# Substitutions in a minibinder against a Halieaceae PepSY-type protein

The surface covered by this 80-residue minibinder was a largely helical patch, with an exposed phenylalanine among several lysines. It belongs to the peptidase propeptide and YPEB domain protein from Halieaceae.

Target sequence: MKLILRSMLLLTLTTPISVLMAHDDHGVISEDAAVQIANKTVKQMTFKDMGFQVGQLDSGWKSVSIENIDVVDSKDGFYVVSVTNKSAQEMVYLKIGMKGNVIEARGTNDF

Starting binder: SEEEDRELARLRRELRRLKRGGSAAAIDRFKDRLYRASGGLLTPREIDRLRRAMMAGDFLLVEIAFDYIEEQFAAARARQ

Predicted structure:
């Protein structure tokens, strides 16, 4: 229990990485944060139609490993993050704003 | 609301119990409670899909739905 309490205390005493990035005045999420956001978003897209171009994803996408998620481009105002479903041999590309907002998801990288 | 937040917390504890072994009746009661607590974020079709997955022993989808609901409630509070 001491490690858990110590970890929780450290989290409450230190700013989250996202808050530190906000202090940097860029307001830009890290590439790792963009990957984490893409992972969560793709899994939510198997459950609910989020209104993106690609539509609701097949349930096989809920088990995609994070190691199959990559930032493939960094443009003015957004990242492009690819998510590969190896078993279906399919890809989805997410346009993620520098503040972490997911703008769009497509089956092709034409951002 | 605080009451919806407390019910979501209770439901997350119940979900952990169901994952260890829950009856069909317990799953049906859970899905009804979750639907009511979702603040309109789940459709009847979606809650039925969650029920069917849990009946088949697959709890990944309901975990995803829970995270979504909690995120939406947290986002709504941040706008106040």
């Amino acid at each position: 229990m001491k490690l858990i309490l110590r970890s929780m205390l450290l989290l409450t005493l230190t700013t989250p990485i996202s808050v530190l990035m906000a202090h940097d005045d860029h307001g830009v999420i890290s590439e790792d944060a963009a990957v984490q956001i893409a992972n969560k978003t793709v899994k939510q897209m198997t459950f609910k139609d989020m209104g993106f171009q690609v539509g609701q994803l097949d349930s096989g996408w809920k088990s995609v490993s994070i190691e199959n998620i990559d930032v493939v481009d960094s443009k003015d105002g957004f990242y492009v993050v690819s998510v590969t479903n190896k078993s279906a041999q399919e890809m989805v590309y997410l346009k993620i704003g520098m503040k972490g907002n997911v703008i769009e998801a497509r089956g092709t990288n034409d951002f | 609301s605080e009451e919806e937040d407390r019910e979501l917390a209770r439901l997350r504890r119940e979900l952990r119990r169901l994952k260890r072994g829950g009856s069909a009746a317990a799953i049906d009661r859970f899905k009804d409670r979750l639907y009511r607590a979702s603040g309109g974020l789940l459709t009847p079709r979606e809650i039925d899909r969650l029920r069917r997955a849990m009946m088949a022993g697959d709890f990944l989808l309901v975990e995803i739905a829970f995270d979504y609901i909690e995120e939406q409630f947290a986002a709504a509070r941040a706008r106040q």

The binder met this patch with its third and fourth helices and nearby loops. All structures and binding outcomes here were computed, and none was measured in an experiment. Each variant was made from the running best, initially the starting binder.

## L42M and Y68E

Predicted affinity decreased sharply with L42M and Y68E. Binder loop residue L42 had rested against target F47, and Y68, in helix 4, against target Q44 and K48. The variant could not be placed reliably. Trading a broad ring for a carboxylate may have removed important packing, though the two effects were not separated.

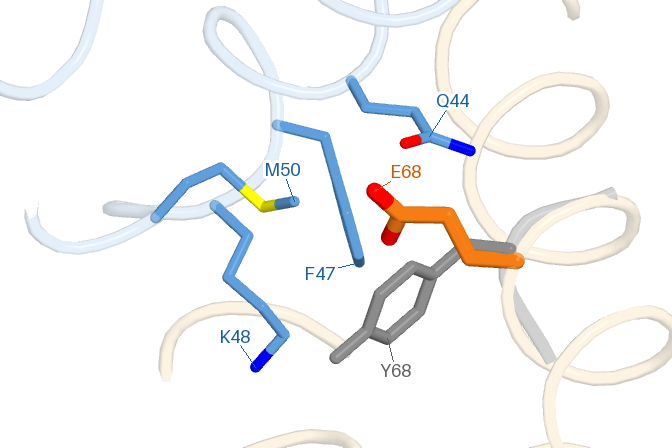
Y68E overlaid on the earlier pose, with the old side chain gray, the new one orange and target Q44, F47, K48 and M50 blue. Here and below, any dashes link polar atoms that lie close in one sampled model; the text goes by what most predictions agree on, which may be fewer bonds.

## E46K and R49K

With E46K and R49K in helix 3, the binder was predicted to bind far worse. E46 had touched target F47 and formed a salt bridge with target K48, while R49 had hydrogen-bonded to the target backbone at T46 and F47. No dependable pose emerged. Charge reversal beside a target lysine plausibly turned attraction into repulsion.

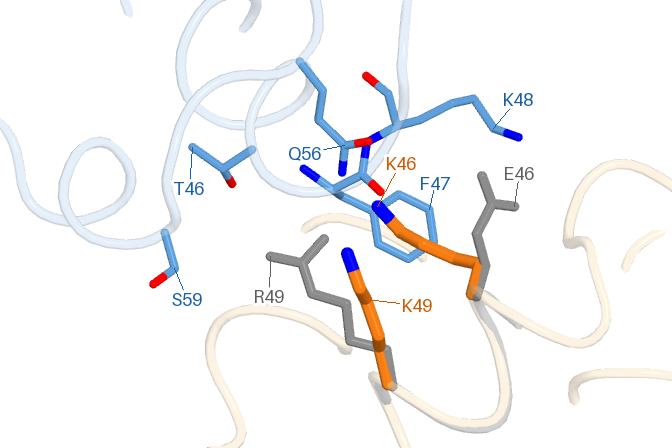
E46K and R49K overlaid on the earlier pose, near target T46, F47 and K48.

## E46F and I64M

E46F with I64M made binding much less likely, by the model. Phenylalanine could not keep the salt bridge to target K48, and flexible methionine replaced a branched helix 4 residue lying against target K43 and Q44. Either might explain why the model found no convincing complex.

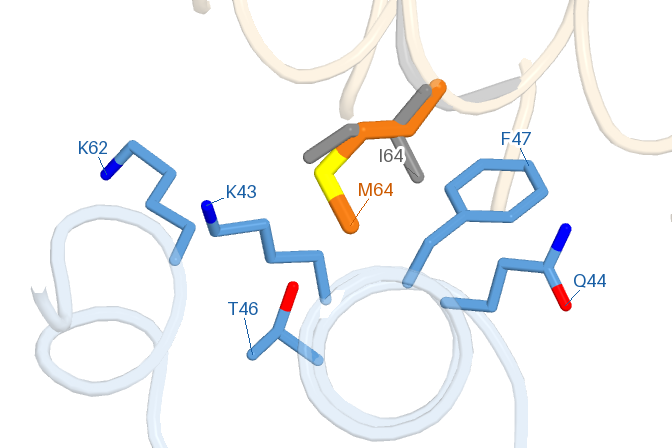
I64M on the earlier pose, with target K43, Q44 and F47.

## Y68Q

Y68Q alone was expected to reduce affinity greatly. The binder's placement became uncertain without the tyrosine against target Q44 and K48. Glutamine can still make hydrogen bonds, so the missing feature was probably the flat aromatic surface, which suits packing along long side chains.

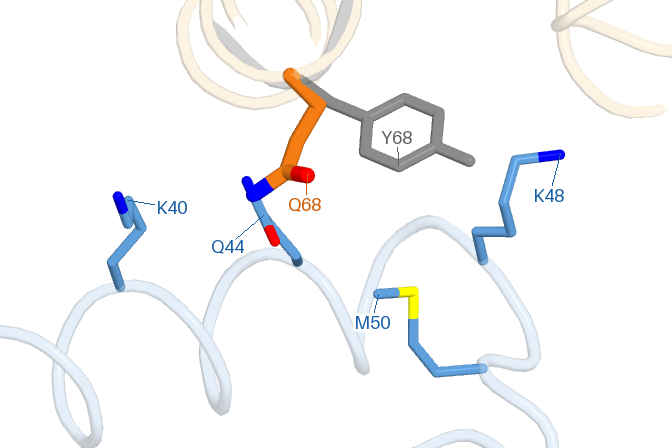
Y68Q on the earlier pose, with target K40, Q44 and K48.

## L50E

The L50E variant was predicted to bind worse. This helix 3 leucine had been one of several binder residues surrounding target F47. The new pose was unreliable, but a charge would presumably be costly to bury beside that nonpolar ring.

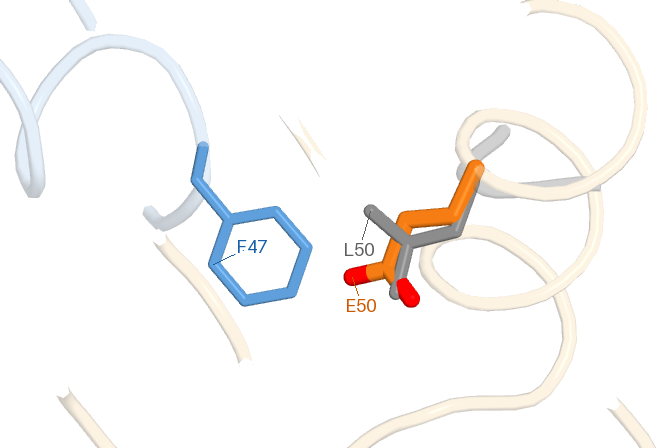
L50E on the earlier pose, beside target F47.

## L41F and D67E

Predicted affinity increased with L41F and D67E, and this variant became the running best. Binder loop position 41 kept its backbone hydrogen bond to target K48, while position 67 in helix 4 had no consistent target contact before or after. The binder shifted, bringing its I64 and Y68 against target F47 and taking its L50 away. That repacking may have helped, but neither substitution can be credited alone.

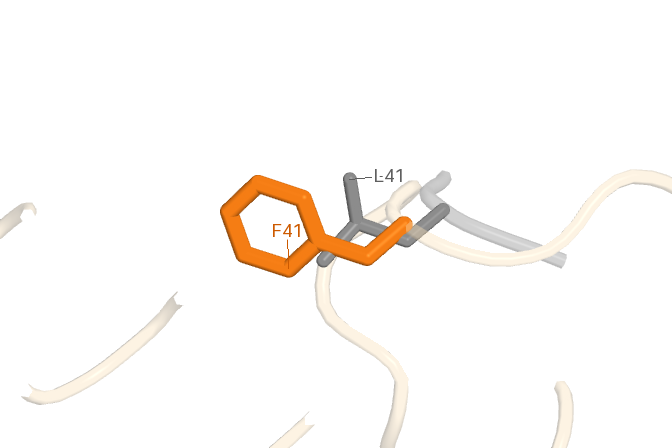
L41F, with no target residue near enough to be drawn.

## F41M and D58L

Combining F41M and D58L was expected to reduce affinity substantially. Binder loop residue D58 had formed a salt bridge with target K62, which leucine cannot do. Methionine could in principle retain the backbone bond at position 41, making the lost charge the likelier cause, although there was no trustworthy pose to check.

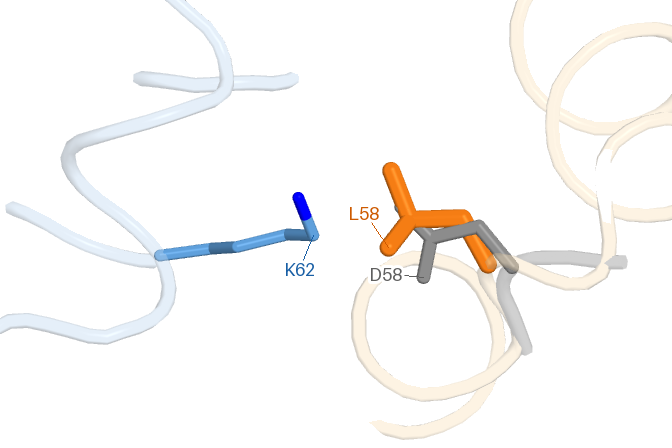
D58L on the earlier pose, beside target K62.

## E46W and D58Q

The variant carrying E46W and D58Q was far less likely to bind, by the model. It lacked the acids that had paired with target K48 and K62, and no clear binding mode remained. Neutral replacements probably could not satisfy those lysines, and tryptophan may also have been too bulky.

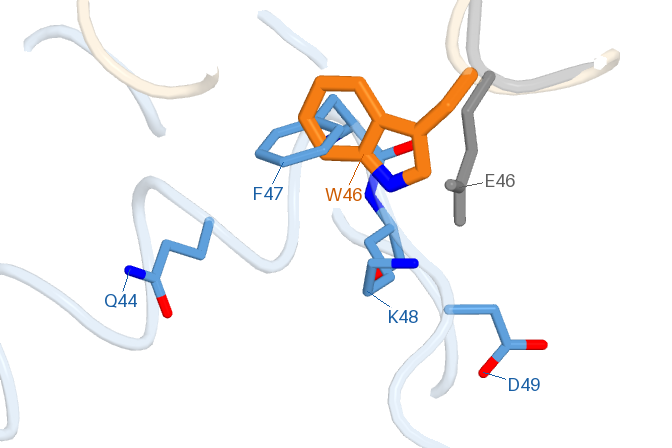
E46W on the earlier pose, near target F47, K48 and D49.

## D58E and L61F

D58E and L61F together lowered predicted affinity. The longer E58 only grazed target K62, where aspartate had made a salt bridge. In helix 4, F61 kept leucine's contacts with target T46 and F47 and also reached target K62. The added packing apparently did not offset the lost pairing, suggesting that the acid's reach mattered as well as its charge.

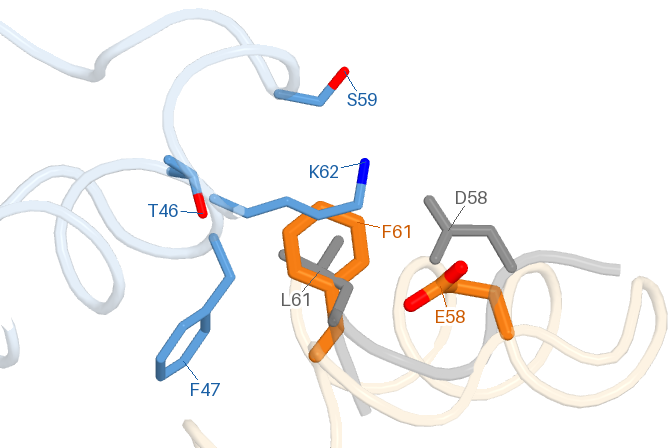
D58E and L61F with target T46, F47, S59 and K62.

## L60F and Y68E

With L60F and Y68E, the design was predicted to bind much worse. Binder L60, in helix 4, had leaned on target K62, and Y68 had spanned target Q44, F47 and K48. The complex was no longer well defined, consistent with the earlier replacements of that tyrosine.

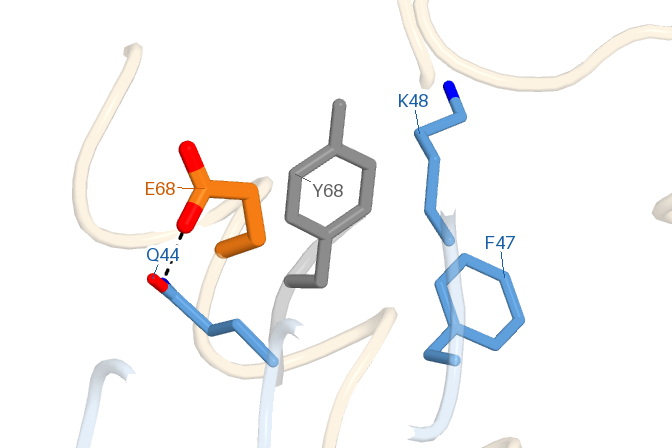
Y68E with target Q44, F47 and K48.

## A65L and E71K

A65L and E71K, both in helix 4, were expected to reduce affinity. A65 had sat against target F47, while E71 had made a salt bridge to target K40 and a hydrogen bond to target Q44. Crowding by leucine and repulsion between lysines are both plausible, but the pose was too uncertain to distinguish them.

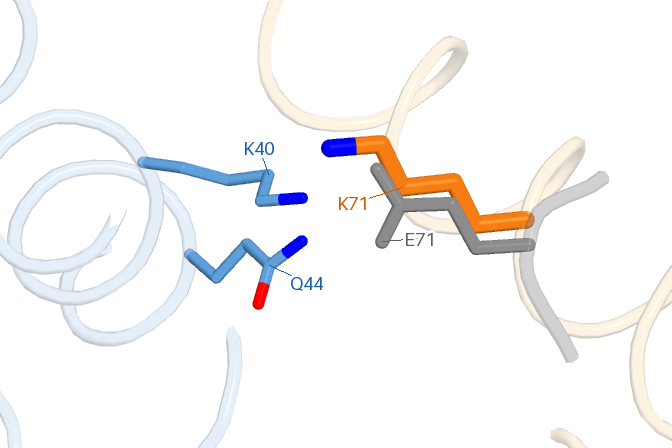
E71K on the earlier pose, with target K40 and Q44.

## E71D and A78L

E71D and A78L were expected to enhance affinity, and both were carried forward. The shorter D71 preserved the interactions with target K40 and Q44, whereas position 78, late in helix 4, had no lasting target contact in either form.

As the pose adjusted, binder E67 reached target K40, binder L50 returned to target F47, and binder R49 hydrogen-bonded to that residue's backbone. Packing was lost between binder E46 and target K48, and between binder I64 and target F47. The shorter acid may have encouraged a better fit, but it was not tested alone.

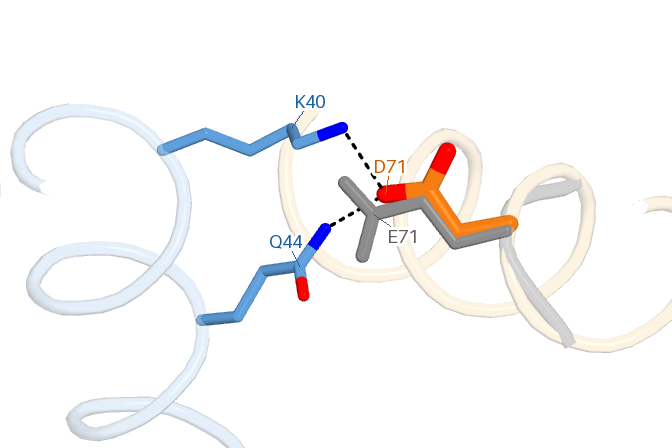
E71D with target K40 and Q44, the old binder overlaid on the new pose.

## F41D and Y68R

Predicted affinity fell steeply with F41D and Y68R. Binder F41 had bonded through its backbone to target K48, and Y68 had lain against target Q44 and K48. No credible pose was found. Arginine was again a nonaromatic replacement at position 68, and its charge probably suited the neighboring lysine poorly.

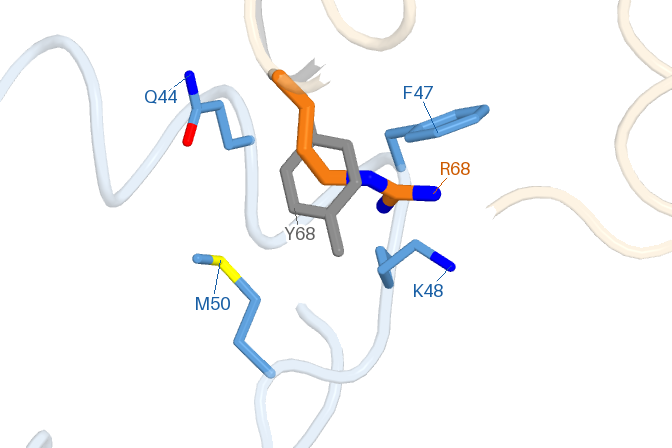
Y68R on the earlier pose, near target Q44, F47 and K48.

## L60F and L78R

L60F with L78R made binding less likely, by the model. F60 touched target K62 as leucine had, and R78 found no regular partner on the target. The binder moved and its I64 lost contact with target K62, but the contacts offered little further explanation.

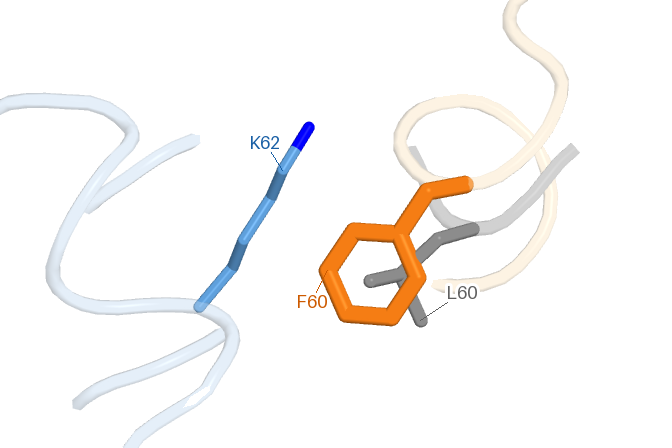
L60F beside target K62.

## L42V

The L42V variant was predicted to bind far better and became the running best. Valine maintained the loop's contact with target F47, and a shift in pose let binder E46 pack against target K48 in addition to their salt bridge. The smaller, still hydrophobic side chain may have allowed the loop to settle more snugly, although the contact changes were modest for so large a gain.

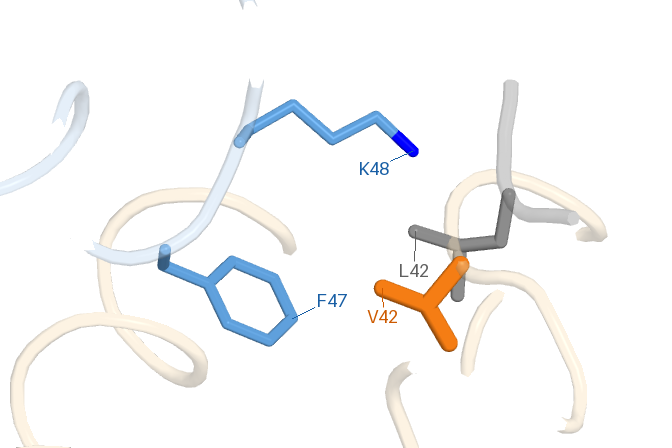
L42V with target F47 and K48.

## L50M and E67D

L50M and E67D produced a large decrease in predicted affinity. M50 still met target F47, but D67 gave up glutamate's contact with target K40 and merely brushed target Q44. Binder L61 also lost target K62 as the pose moved. The acid may have been too short here, or methionine may have changed the fit around the ring.

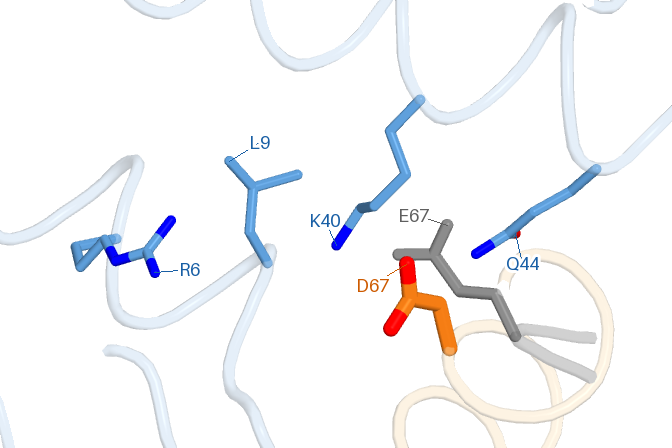
E67D with target R6, L9, K40 and Q44.

## R49L

On its own, R49L was expected to reduce affinity. Arginine had donated a hydrogen bond to the backbone of target T46, while leucine made no persistent contact. In the shifted pose, binder Y68 also left target F47. The hydrogen bond therefore seemed to help orient the binder.

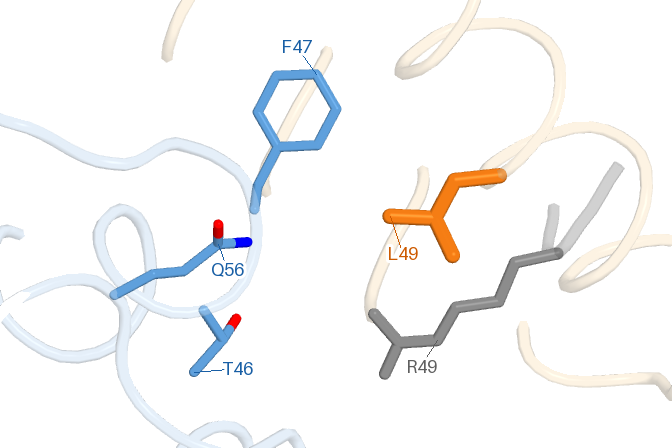
R49L with target T46, F47 and Q56.

## D58Q and L61S

After D58Q and L61S, the binder was much less likely to bind, by the model. D58 had paired with target K62, and L61 had touched both target F47 and K62. Removing a charge and a hydrophobic contact together probably undermined this side of the interface, and the model could not settle on a placement.

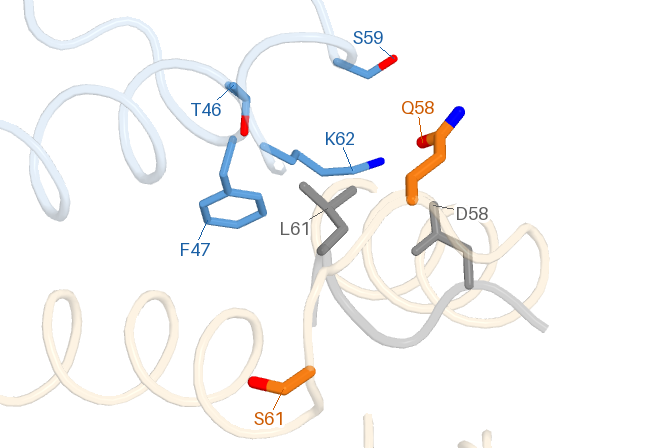
D58Q and L61S on the earlier pose, near target T46, F47 and K62.

## Y68Q and L78V

The pair Y68Q and L78V was predicted to bind far worse. Binder Y68 had covered target Q44, F47 and K48, whereas L78 had lain outside the regular contacts. No reliable complex resulted. Since Y68Q alone had done the same earlier, losing the ring was the likely cause.

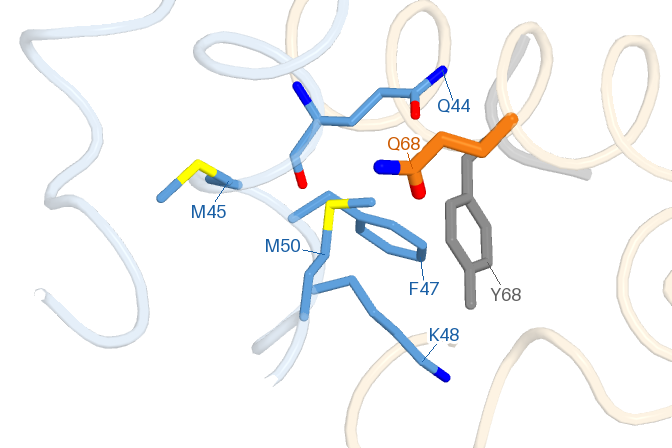
Y68Q on the earlier pose, with target Q44, F47 and K48.

## The resulting design

The overall best was the L42V variant, which also carried L41F, D67E, E71D and A78L. It was predicted to bind far better than the starting binder, with a confidently modelled interface.

Final binder: SEEEDRELARLRRELRRLKRGGSAAAIDRFKDRLYRASGGFVTPREIDRLRRAMMAGDFLLVEIAFEYIEDQFAAARLRQ

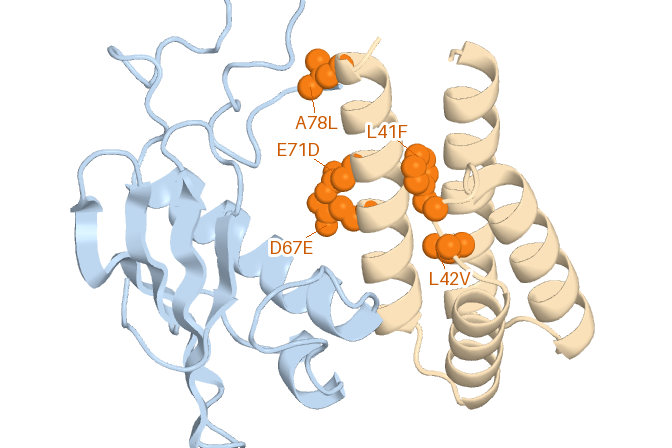
The whole final complex, with the target pale blue, the binder pale orange and the side chains that differ from the start as orange spheres.

## What this target wants from a binder

The predictions favored a nonpolar cradle for target F47, formed by binder V42, L50, L61 and A65, with Y68 extending across target Q44 and K48. Single substitutions supported valine over leucine at 42, leucine over glutamate at 50, and tyrosine over glutamine at 68.

Around that center, they favored acids facing the lysines: binder E46 for target K48, binder D58 for target K62, and binder D71 and E67 near target K40. Binder L60 and I64 added packing along the target's lysine side chains. Hydrogen bonds came from binder R49 to the target backbone and from the binder backbone at position 41.

The changes to avoid, by these predictions, were polar or charged replacements for the binder's Y68 or its cradle residues, loss of the hydrogen bond from R49, and neutralizing or reversing the salt-bridging acids. Bulkier residues at binder positions 60, 61 and 65 also fared poorly, although that evidence, like the evidence for the acids, came only from paired substitutions.